User: The target is rat glutaredoxin-1: AQEFVNCKIQSGKVVVFIKPTCPYCRKTQEILSQLPFKRGLLEFVDITATNNTNAIQDYLQQLTGARTVPRVFIGKDCIGGCSDLLSMQQNGELTARLKQIGALQL

The starting nanobody, numbered sequentially along its chain, is: EVQLVESGGGLVQPGRSLTLSCAASGSPISLYMMGWYRQAPGKQRELVAAILDKTIIYADSVKGRFTISRDNAKNSIYLQMNSLRPEDTALYYCARIEEDTNLPGYWGQGTQVTVSS

This is the structural model for those sequences.
């Protein structure tokens, strides 16, 4: 689980750990997919695709302080979940931060 | 502490309309998924409609007849129920769906809707 999570997280990239049936996860995907990410710099990781879902969530708890999905990483920083992302979108911080790390097309 | 209070239930004839209200206190609801659930006698509680930001979900059985809405300034959600049918008879609950569980964590006490001749 640790290696699985750690290999996904990269500087300059947005990675979101999700469960596909979760409404908060679907909202997170909607928010981010509307943005013009450079190819390969936005990834949604389905943690239910393996038999290790609980172990992945336990590691996310250890790494970020929360085991819940969605779990949103902008670069190597966990910004939180859907409510945190939505707050950043509403105050304009999301787009500004994504431009700073070079994740969006010009 | 989050508290949810429903109102607007009653006895109505088939084909009529009702509006349910849910007033929240103790926390703003604007960043959370809010839902209407209902429980008919002998049935499990089921989701009727939910709203998260601008995204709305309806149960198939109410689509086209019910409309959920949210007023963040009043910290409230509403359920407009049109073309009511006897099978809509239930105790209707307001809930806040928690991000950490993706399940309701706060419920109102419910308001009864009875649709009969």
């Amino acid at each position: 689980a640790q290696e699985f999570v750690n290999c996904k997280i990269q500087s300059g990239k947005v990675v979101v750990f999700i469960k596909p049936t979760c409404p908060y996860c679907r909202k997170t995907q909607e928010i981010l997919s509307q943005l013009p990410f450079k190819r390969g710099l936005l990834e949604f990781v389905d943690i239910t695709a393996t038999n290790n879902t609980n172990a992945i969530q336990d590691y996310l708890q250890q790494l970020t302080g929360a085991r819940t999905v969605p779990r949103v990483f902008i670069g190597k920083d966990c910004i939180g979940g859907c409510s945190d992302l939505l707050s950043m979108q509403q105050n304009g911080e999301l787009t500004a931060r994504l431009k700073q790390i070079g994740a969006l097309q010009l | 502490e989050v508290q949810l209070v429903e109102s607007g239930g009653g006895l109505v004839q088939p084909g009529r309309s009702l509006t349910l209200s849910c007033a929240a206190s103790g926390s703003p609801i604007s960043l959370y998924m809010m839902g209407w659930y209902r429980q008919a006698p002998g049935k499990q509680r089921e989701l009727v409609a939910a709203i998260l930001d601008k995204t709305i979900i309806y149960a198939d059985s109410v689509k086209g007849r019910f409309t959920i809405s949210r007023d963040n300034a009043k910290n409230s959600i509403y359920l407009q129920m049109n073309s009511l049918r006897p099978e809509d008879t239930a105790l209707y609950y307001c809930a806040r769906i928690e991000e950490d569980t993706n399940l309701p964590g706060y419920w109102g006490q419910g308001t009864q809707v009875t649709v009969s001749s």

Advisor: All structures and binding outcomes discussed here are computed predictions, not measurements.

User: What do I97W and L103T do in the binder's CDR3? I97 has a backbone hydrogen bond to target Y24, while L103 has no steady contact.

Advisor: Predicted affinity increases, and this becomes the working design. W97 keeps the hydrogen bond and also rests against target P23 and Y24, while T103 makes no lasting contact. The broad indole plausibly suits those two rings, though the mutations are not separated here.

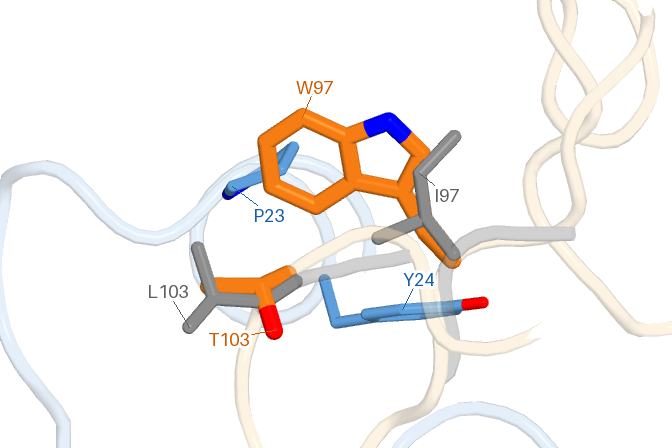
I97W and L103T, with old side chains in gray, new ones in orange, and target P23 and Y24 in blue. These views use one predicted model apiece and draw its polar contacts as dashes; the text goes by what most predictions agree on, which may be fewer bonds.

User: How about Y32E with M33F in CDR1? Y32 grazes target Y24, and M33 lies against P23 and Y24, with a backbone hydrogen bond to the latter.

Advisor: This is a far poorer predicted binder. No reliable bound arrangement emerges, so it is unclear whether the new charge, the rigid ring or both are responsible.

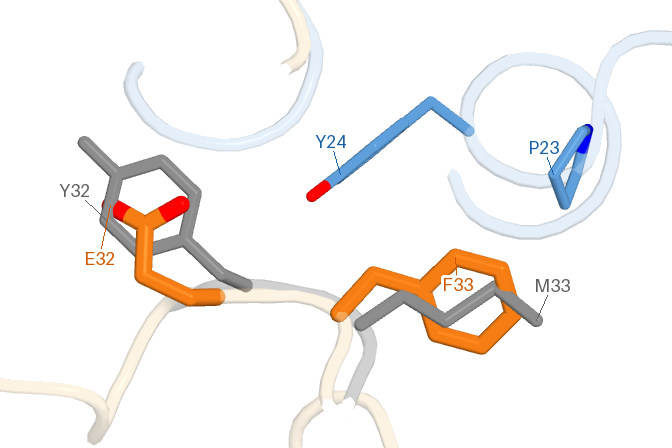
M33F and Y32E beside target P23 and Y24.

User: In CDR2, K54 only brushes target K27, and I57 has no stable contact. What happens with K54T and I57N?

Advisor: Predicted affinity increases, so both mutations join the working design. T54 lightly touches target K27 and E30, and N57 has no steady partner. Removing a positive charge near K27 may ease repulsion, but the contacts offer no clear explanation.

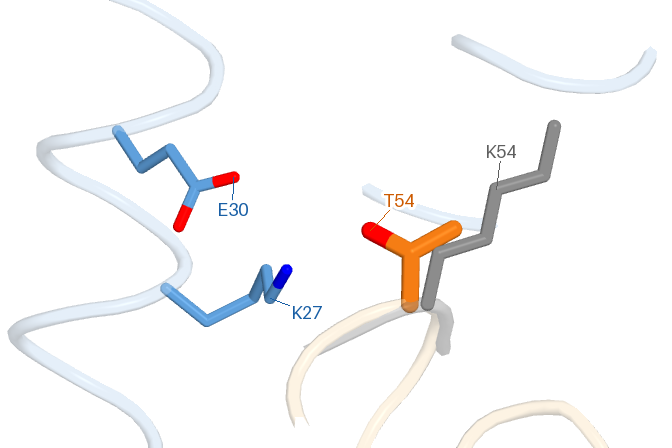
K54T near target K27 and E30.

User: What about W97Y with E99M? W97 contacts target P23 and Y24. E99 touches target Y24 and S83, and hydrogen-bonds to the S83 side chain and the backbone of C82 and S83.

Advisor: Predicted affinity decreases sharply, and the binder cannot be placed with confidence. Methionine cannot reproduce glutamate's hydrogen bonds, which is a likely cost, although the smaller ring at 97 may contribute.

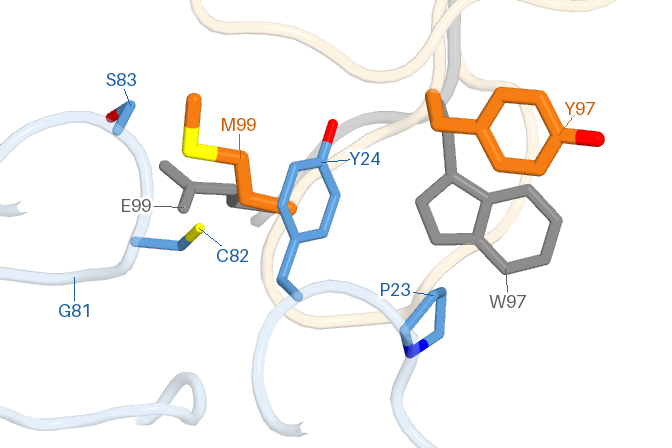
E99M and W97Y overlaid on the earlier pose, with target P23, Y24, G81, C82 and S83.

User: And L52S with W97E? L52 sits against target Y24 and K27, and W97 against P23 and Y24.

Advisor: The result is a much poorer predicted binder, with no dependable model of the complex. Both mutations put polar groups where large hydrophobic side chains flanked target Y24, probably leaving its ring less well covered.

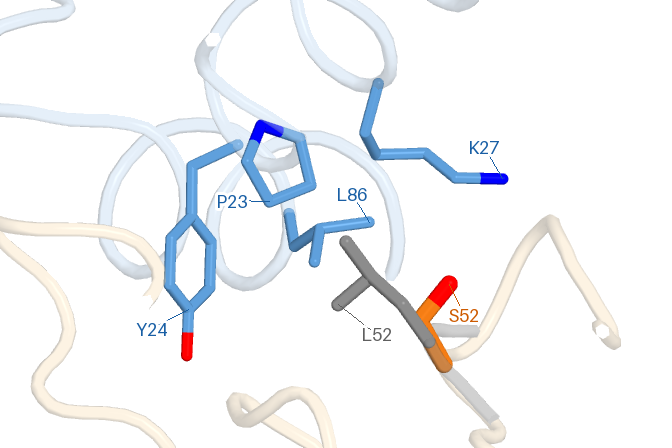
L52S superimposed on the earlier pose, with target P23, Y24, K27 and L86.

User: What does M33L do alone, given M33's contacts with target P23 and Y24?

Advisor: Predicted affinity is essentially unchanged, and the working design keeps M33. Leucine touches the same two residues and preserves the backbone hydrogen bond to Y24, suggesting that a nonpolar side chain of similar size can do the same job.

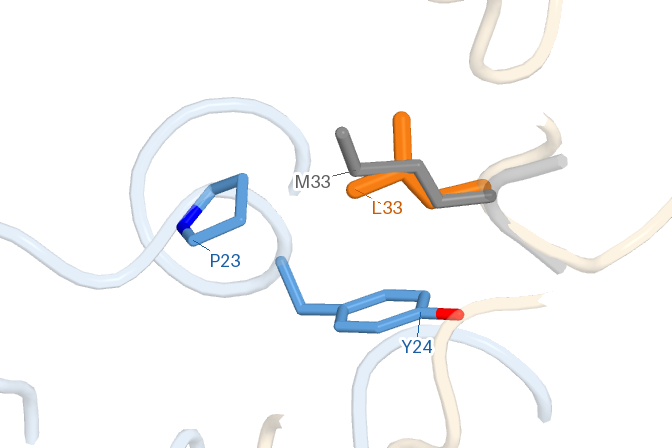
M33L alongside target P23 and Y24.

User: Binder L31 lies against S83, L86 and S87 on a target helix, and Y32 now rests on S83. How do L31P and Y32H fare?

Advisor: They make a poorer predicted binder. P31 keeps the helix contacts, but H32 only skims S83. Binder M33 and W97 both lose target P23, and M33 loses its backbone bond to Y24. New hydrogen bonds link binder S30 to target Q90 and W97 to Y24, while binder D53 comes near the like-charged target E30. Proline may reshape CDR1, though histidine could share the blame.

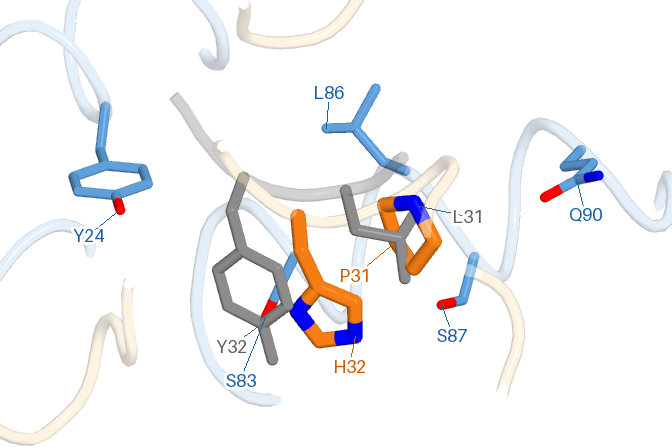
L31P and Y32H with target Y24, S83, L86, S87 and Q90.

User: What follows from M33T and N102Q? M33 covers target P23 and Y24, while N102 in CDR3 just reaches C22 and P23.

Advisor: There is a large decrease in predicted affinity, and the binder's placement is uncertain. Short, branched threonine may fail to fill the space that methionine or leucine occupies, but the longer side chain at 102 could also interfere.

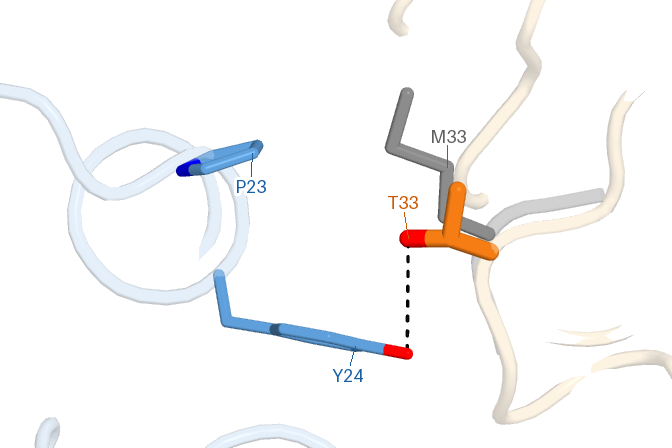
M33T next to target P23 and Y24.

User: T55 in CDR2 hydrogen-bonds to target K27. What is the effect of T55V?

Advisor: Predicted affinity decreases greatly. V55 only grazes target K27 and E30, and new contacts from binder E99 to C82 and N102 to C22 do not compensate. Valine has nearly threonine's shape but lacks its hydroxyl, so the lost hydrogen bond is the likely cause.

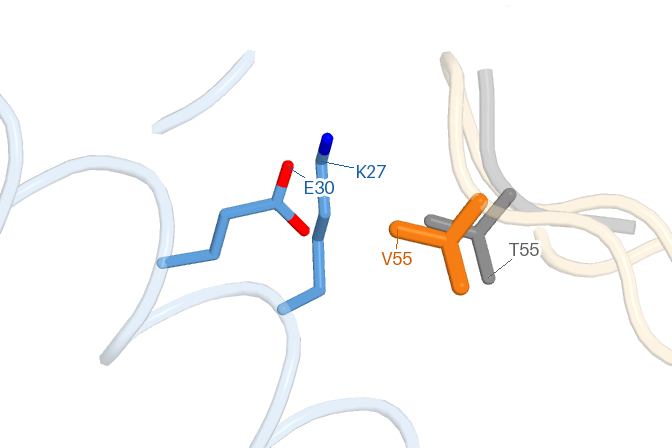
T55V with target K27 and E30.

User: And E99H, replacing the glutamate that touches target Y24 and bonds to C82 and S83?

Advisor: That design is a far poorer predicted binder. H99 still meets Y24 but makes none of those hydrogen bonds, and binder L31, Y32 and W97 also shed contacts. Backbone NH groups at the start of a helix often welcome a carboxylate, which probably explains why this site suits glutamate.

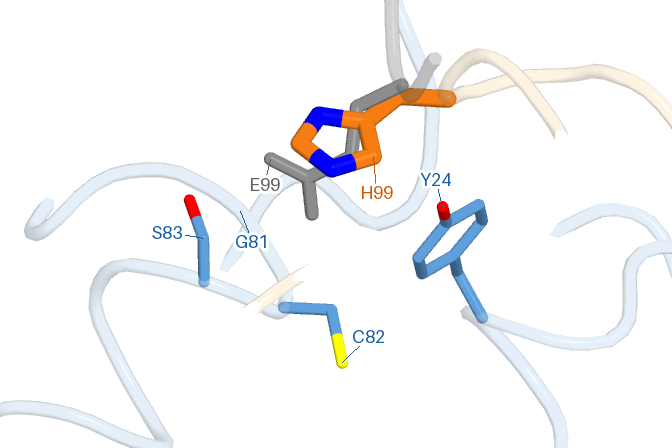
E99H with target Y24, G81, C82 and S83.

User: What about N102S, where the asparagine makes only glancing contact with target C22 and P23?

Advisor: Predicted affinity increases greatly, and S102 enters the working design. The serine has no steady contact itself. Binder L52 gains target P23, E99 packs against G81 and C82 instead of S83, and W97 stops packing against P23 and Y24. A smaller residue may let the neighboring loops settle differently, although these exchanges do not explain the size of the gain.

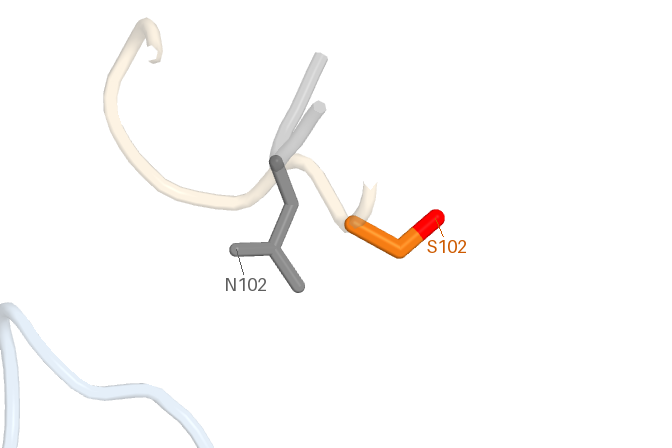
N102S, with the old binder laid onto the new pose.

User: Neither T101 nor S102 consistently touches the target. What do T101G and S102T do?

Advisor: Predicted affinity decreases steeply. Neither new residue engages the target. Binder W97 regains its packing against Y24, but L52 loses P23, and D100 loses a salt bridge to target K19 and a hydrogen bond to Q57. Glycine's flexibility or threonine's branching may disturb the loop that positions D100.

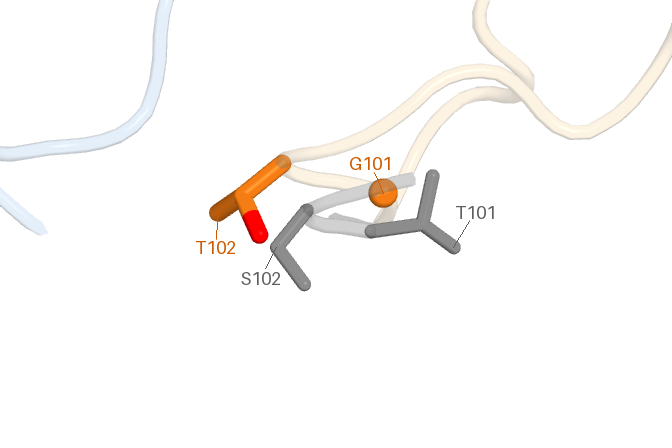
S102T and T101G in the binder.

User: How do S30Y and M33Y compare with the working design? S30 in CDR1 brushes target L86 and Q90, and M33 still lies on P23 and Y24.

Advisor: The pair gives a much poorer predicted binder. Y30 leans on Q90, Y33 retains methionine's contacts, and W97 packs against Y24. However, binder L31, Y32 and L52 lose target L86, S83 and P23, respectively. The added bulk may push neighboring residues out of place.

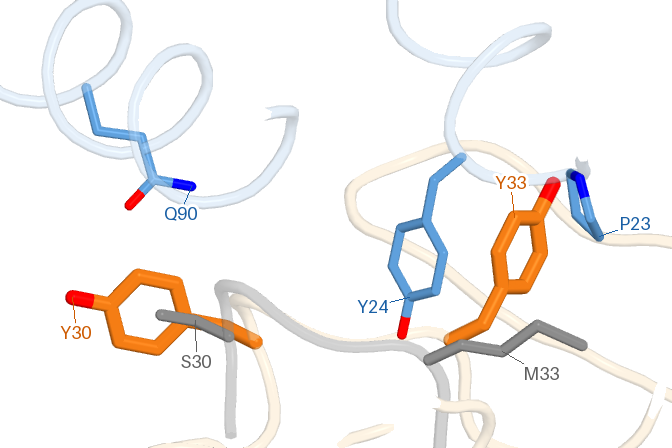
M33Y and S30Y with target P23, Y24 and Q90.

User: What about Y32L with E99M? Y32 rests on target S83, while E99 contacts Y24 and G81 and bonds to C82 and S83.

Advisor: A large decrease in predicted affinity follows. L32 only skims target Y24, and M99 lies against Y24, T68 and G81 without hydrogen bonds. Among other shifts, binder T55 gains a bond to target E30 and D100 loses its bond to V69. As with histidine, packing at 99 seems a poor substitute for the carboxylate, though Y32L may also matter.

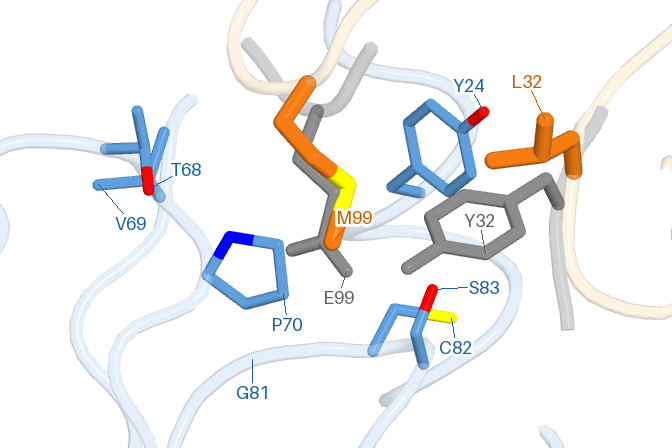
E99M and Y32L with target residues including Y24, T68, G81, C82 and S83.

User: D53 in CDR2 touches target L86 and forms a salt bridge with K27. D100 in CDR3 pairs with target K19, bonds to Q57 and the V69 backbone, and lies against T68 and V69. What happens with D53Y and D100G?

Advisor: The design is a far poorer predicted binder. Y53 still touches K27 and L86, while G100 has only a backbone hydrogen bond with V69. Both salt bridges disappear, a plausible cause, though their separate costs are unknown.

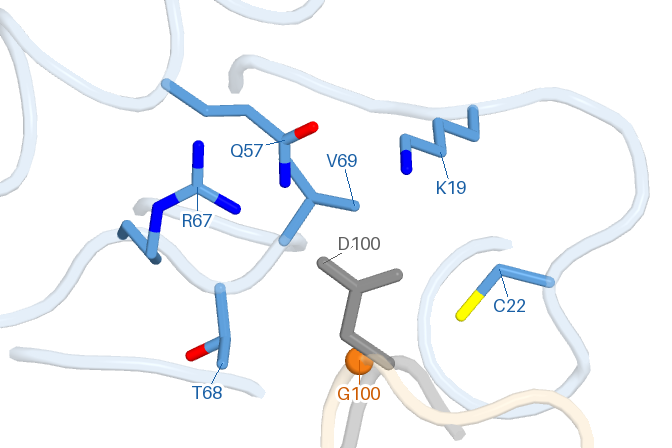
D100G with target K19, C22, Q57, R67, T68 and V69.

User: And P28I with I29V, at CDR1 positions that have no lasting target contact?

Advisor: This is a better predicted binder and becomes the working design. Neither new residue contacts the target steadily, but neighboring S30 gains a backbone hydrogen bond to target Q90. The pair may act indirectly by adjusting the loop's shape.

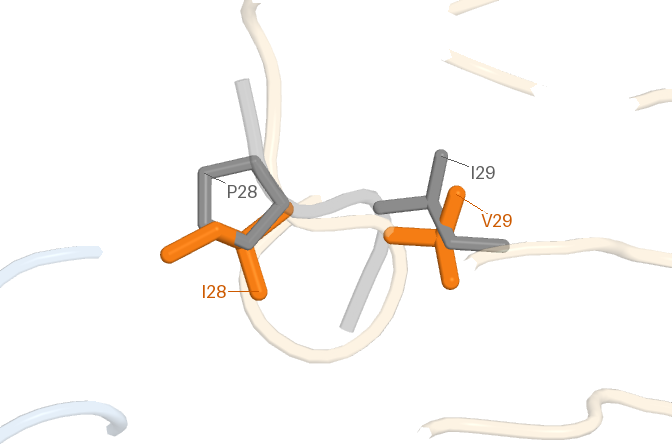
P28I and I29V in the binder.

User: W97 now has just its backbone hydrogen bond to target Y24. What does the reversion W97I do?

Advisor: Predicted affinity decreases, so W97 stays. I97 keeps that bond, but binder E99 loses target G81, and D100 loses its hydrogen bonds to Q57 and V69. This isolates a benefit of tryptophan, which in this setting may come from bracing CDR3.

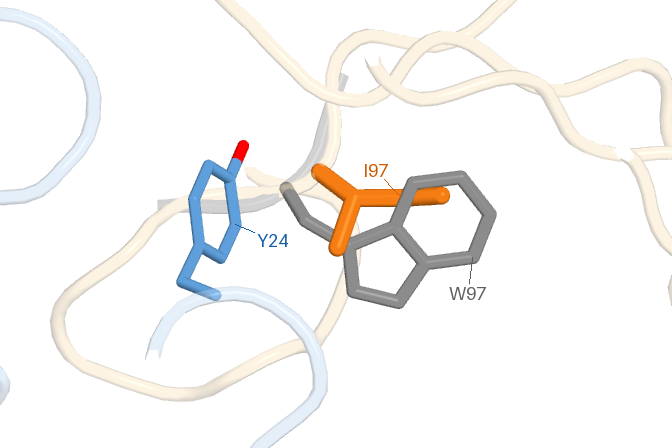
W97I beside target Y24.

User: What of E98T with D100E? E98 grazes target Y24, and D100 engages K19, Q57, T68 and V69.

Advisor: Together they yield a poorer predicted binder. T98 still grazes Y24, but E100 keeps only the T68 contact. Binder E99 trades packing against G81 and C82 for T68, and W97 regains packing against Y24. Glutamate preserves the charge at 100 but may be too long for aspartate's polar network, although E98T could contribute.

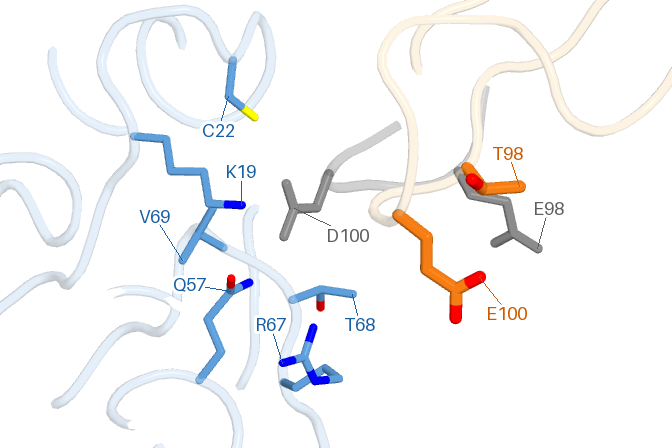
D100E and E98T with target residues including K19, Q57, T68 and V69.

User: Which design is best overall?

Advisor: The design carrying P28I, I29V, K54T, I57N, I97W, N102S and L103T, a far better predicted binder than the start, with a confidently modelled interface: EVQLVESGGGLVQPGRSLTLSCAASGSIVSLYMMGWYRQAPGKQRELVAAILDTTINYADSVKGRFTISRDNAKNSIYLQMNSLRPEDTALYYCARWEEDTSTPGYWGQGTQVTVSS

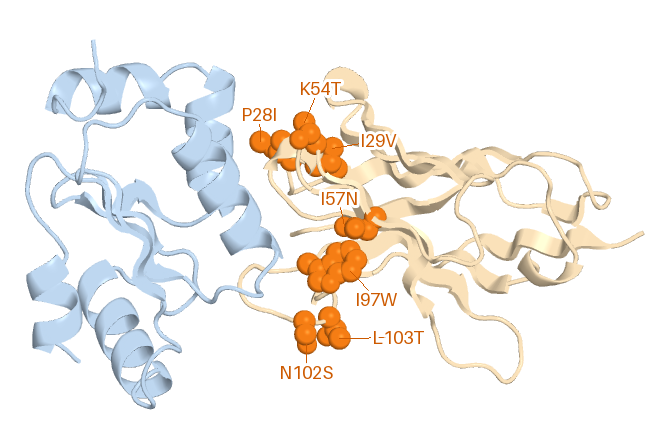
The final complex, with the target in pale blue, the binder in pale orange and the mutated side chains as orange spheres.

User: What does this target want from a binder?

Advisor: The predictions favor precisely placed polar groups around a nonpolar center. Binder E99 supplies a carboxylate for target C82 and S83, and D100 a shorter one for K19, Q57 and the V69 backbone. Target K27 is met by an acid at binder 53 and hydroxyls at 54 and 55.

Target P23 and Y24 suit methionine or leucine at binder 33, with L52 also covering Y24. Binder L31 and Y32 lie along the helix bearing S83, and S30 bonds to target Q90. Indirect support appears to matter too: tryptophan is favored at 97, serine at 102, and the I28 and V29 pair in CDR1.

The predictions argue against replacing E99 or removing the hydroxyl at 55. Less certainly, because those mutations come in pairs, they also disfavor losing the salt bridges, lengthening D100, placing aromatics or threonine at 33, and making 52 and 97 polar.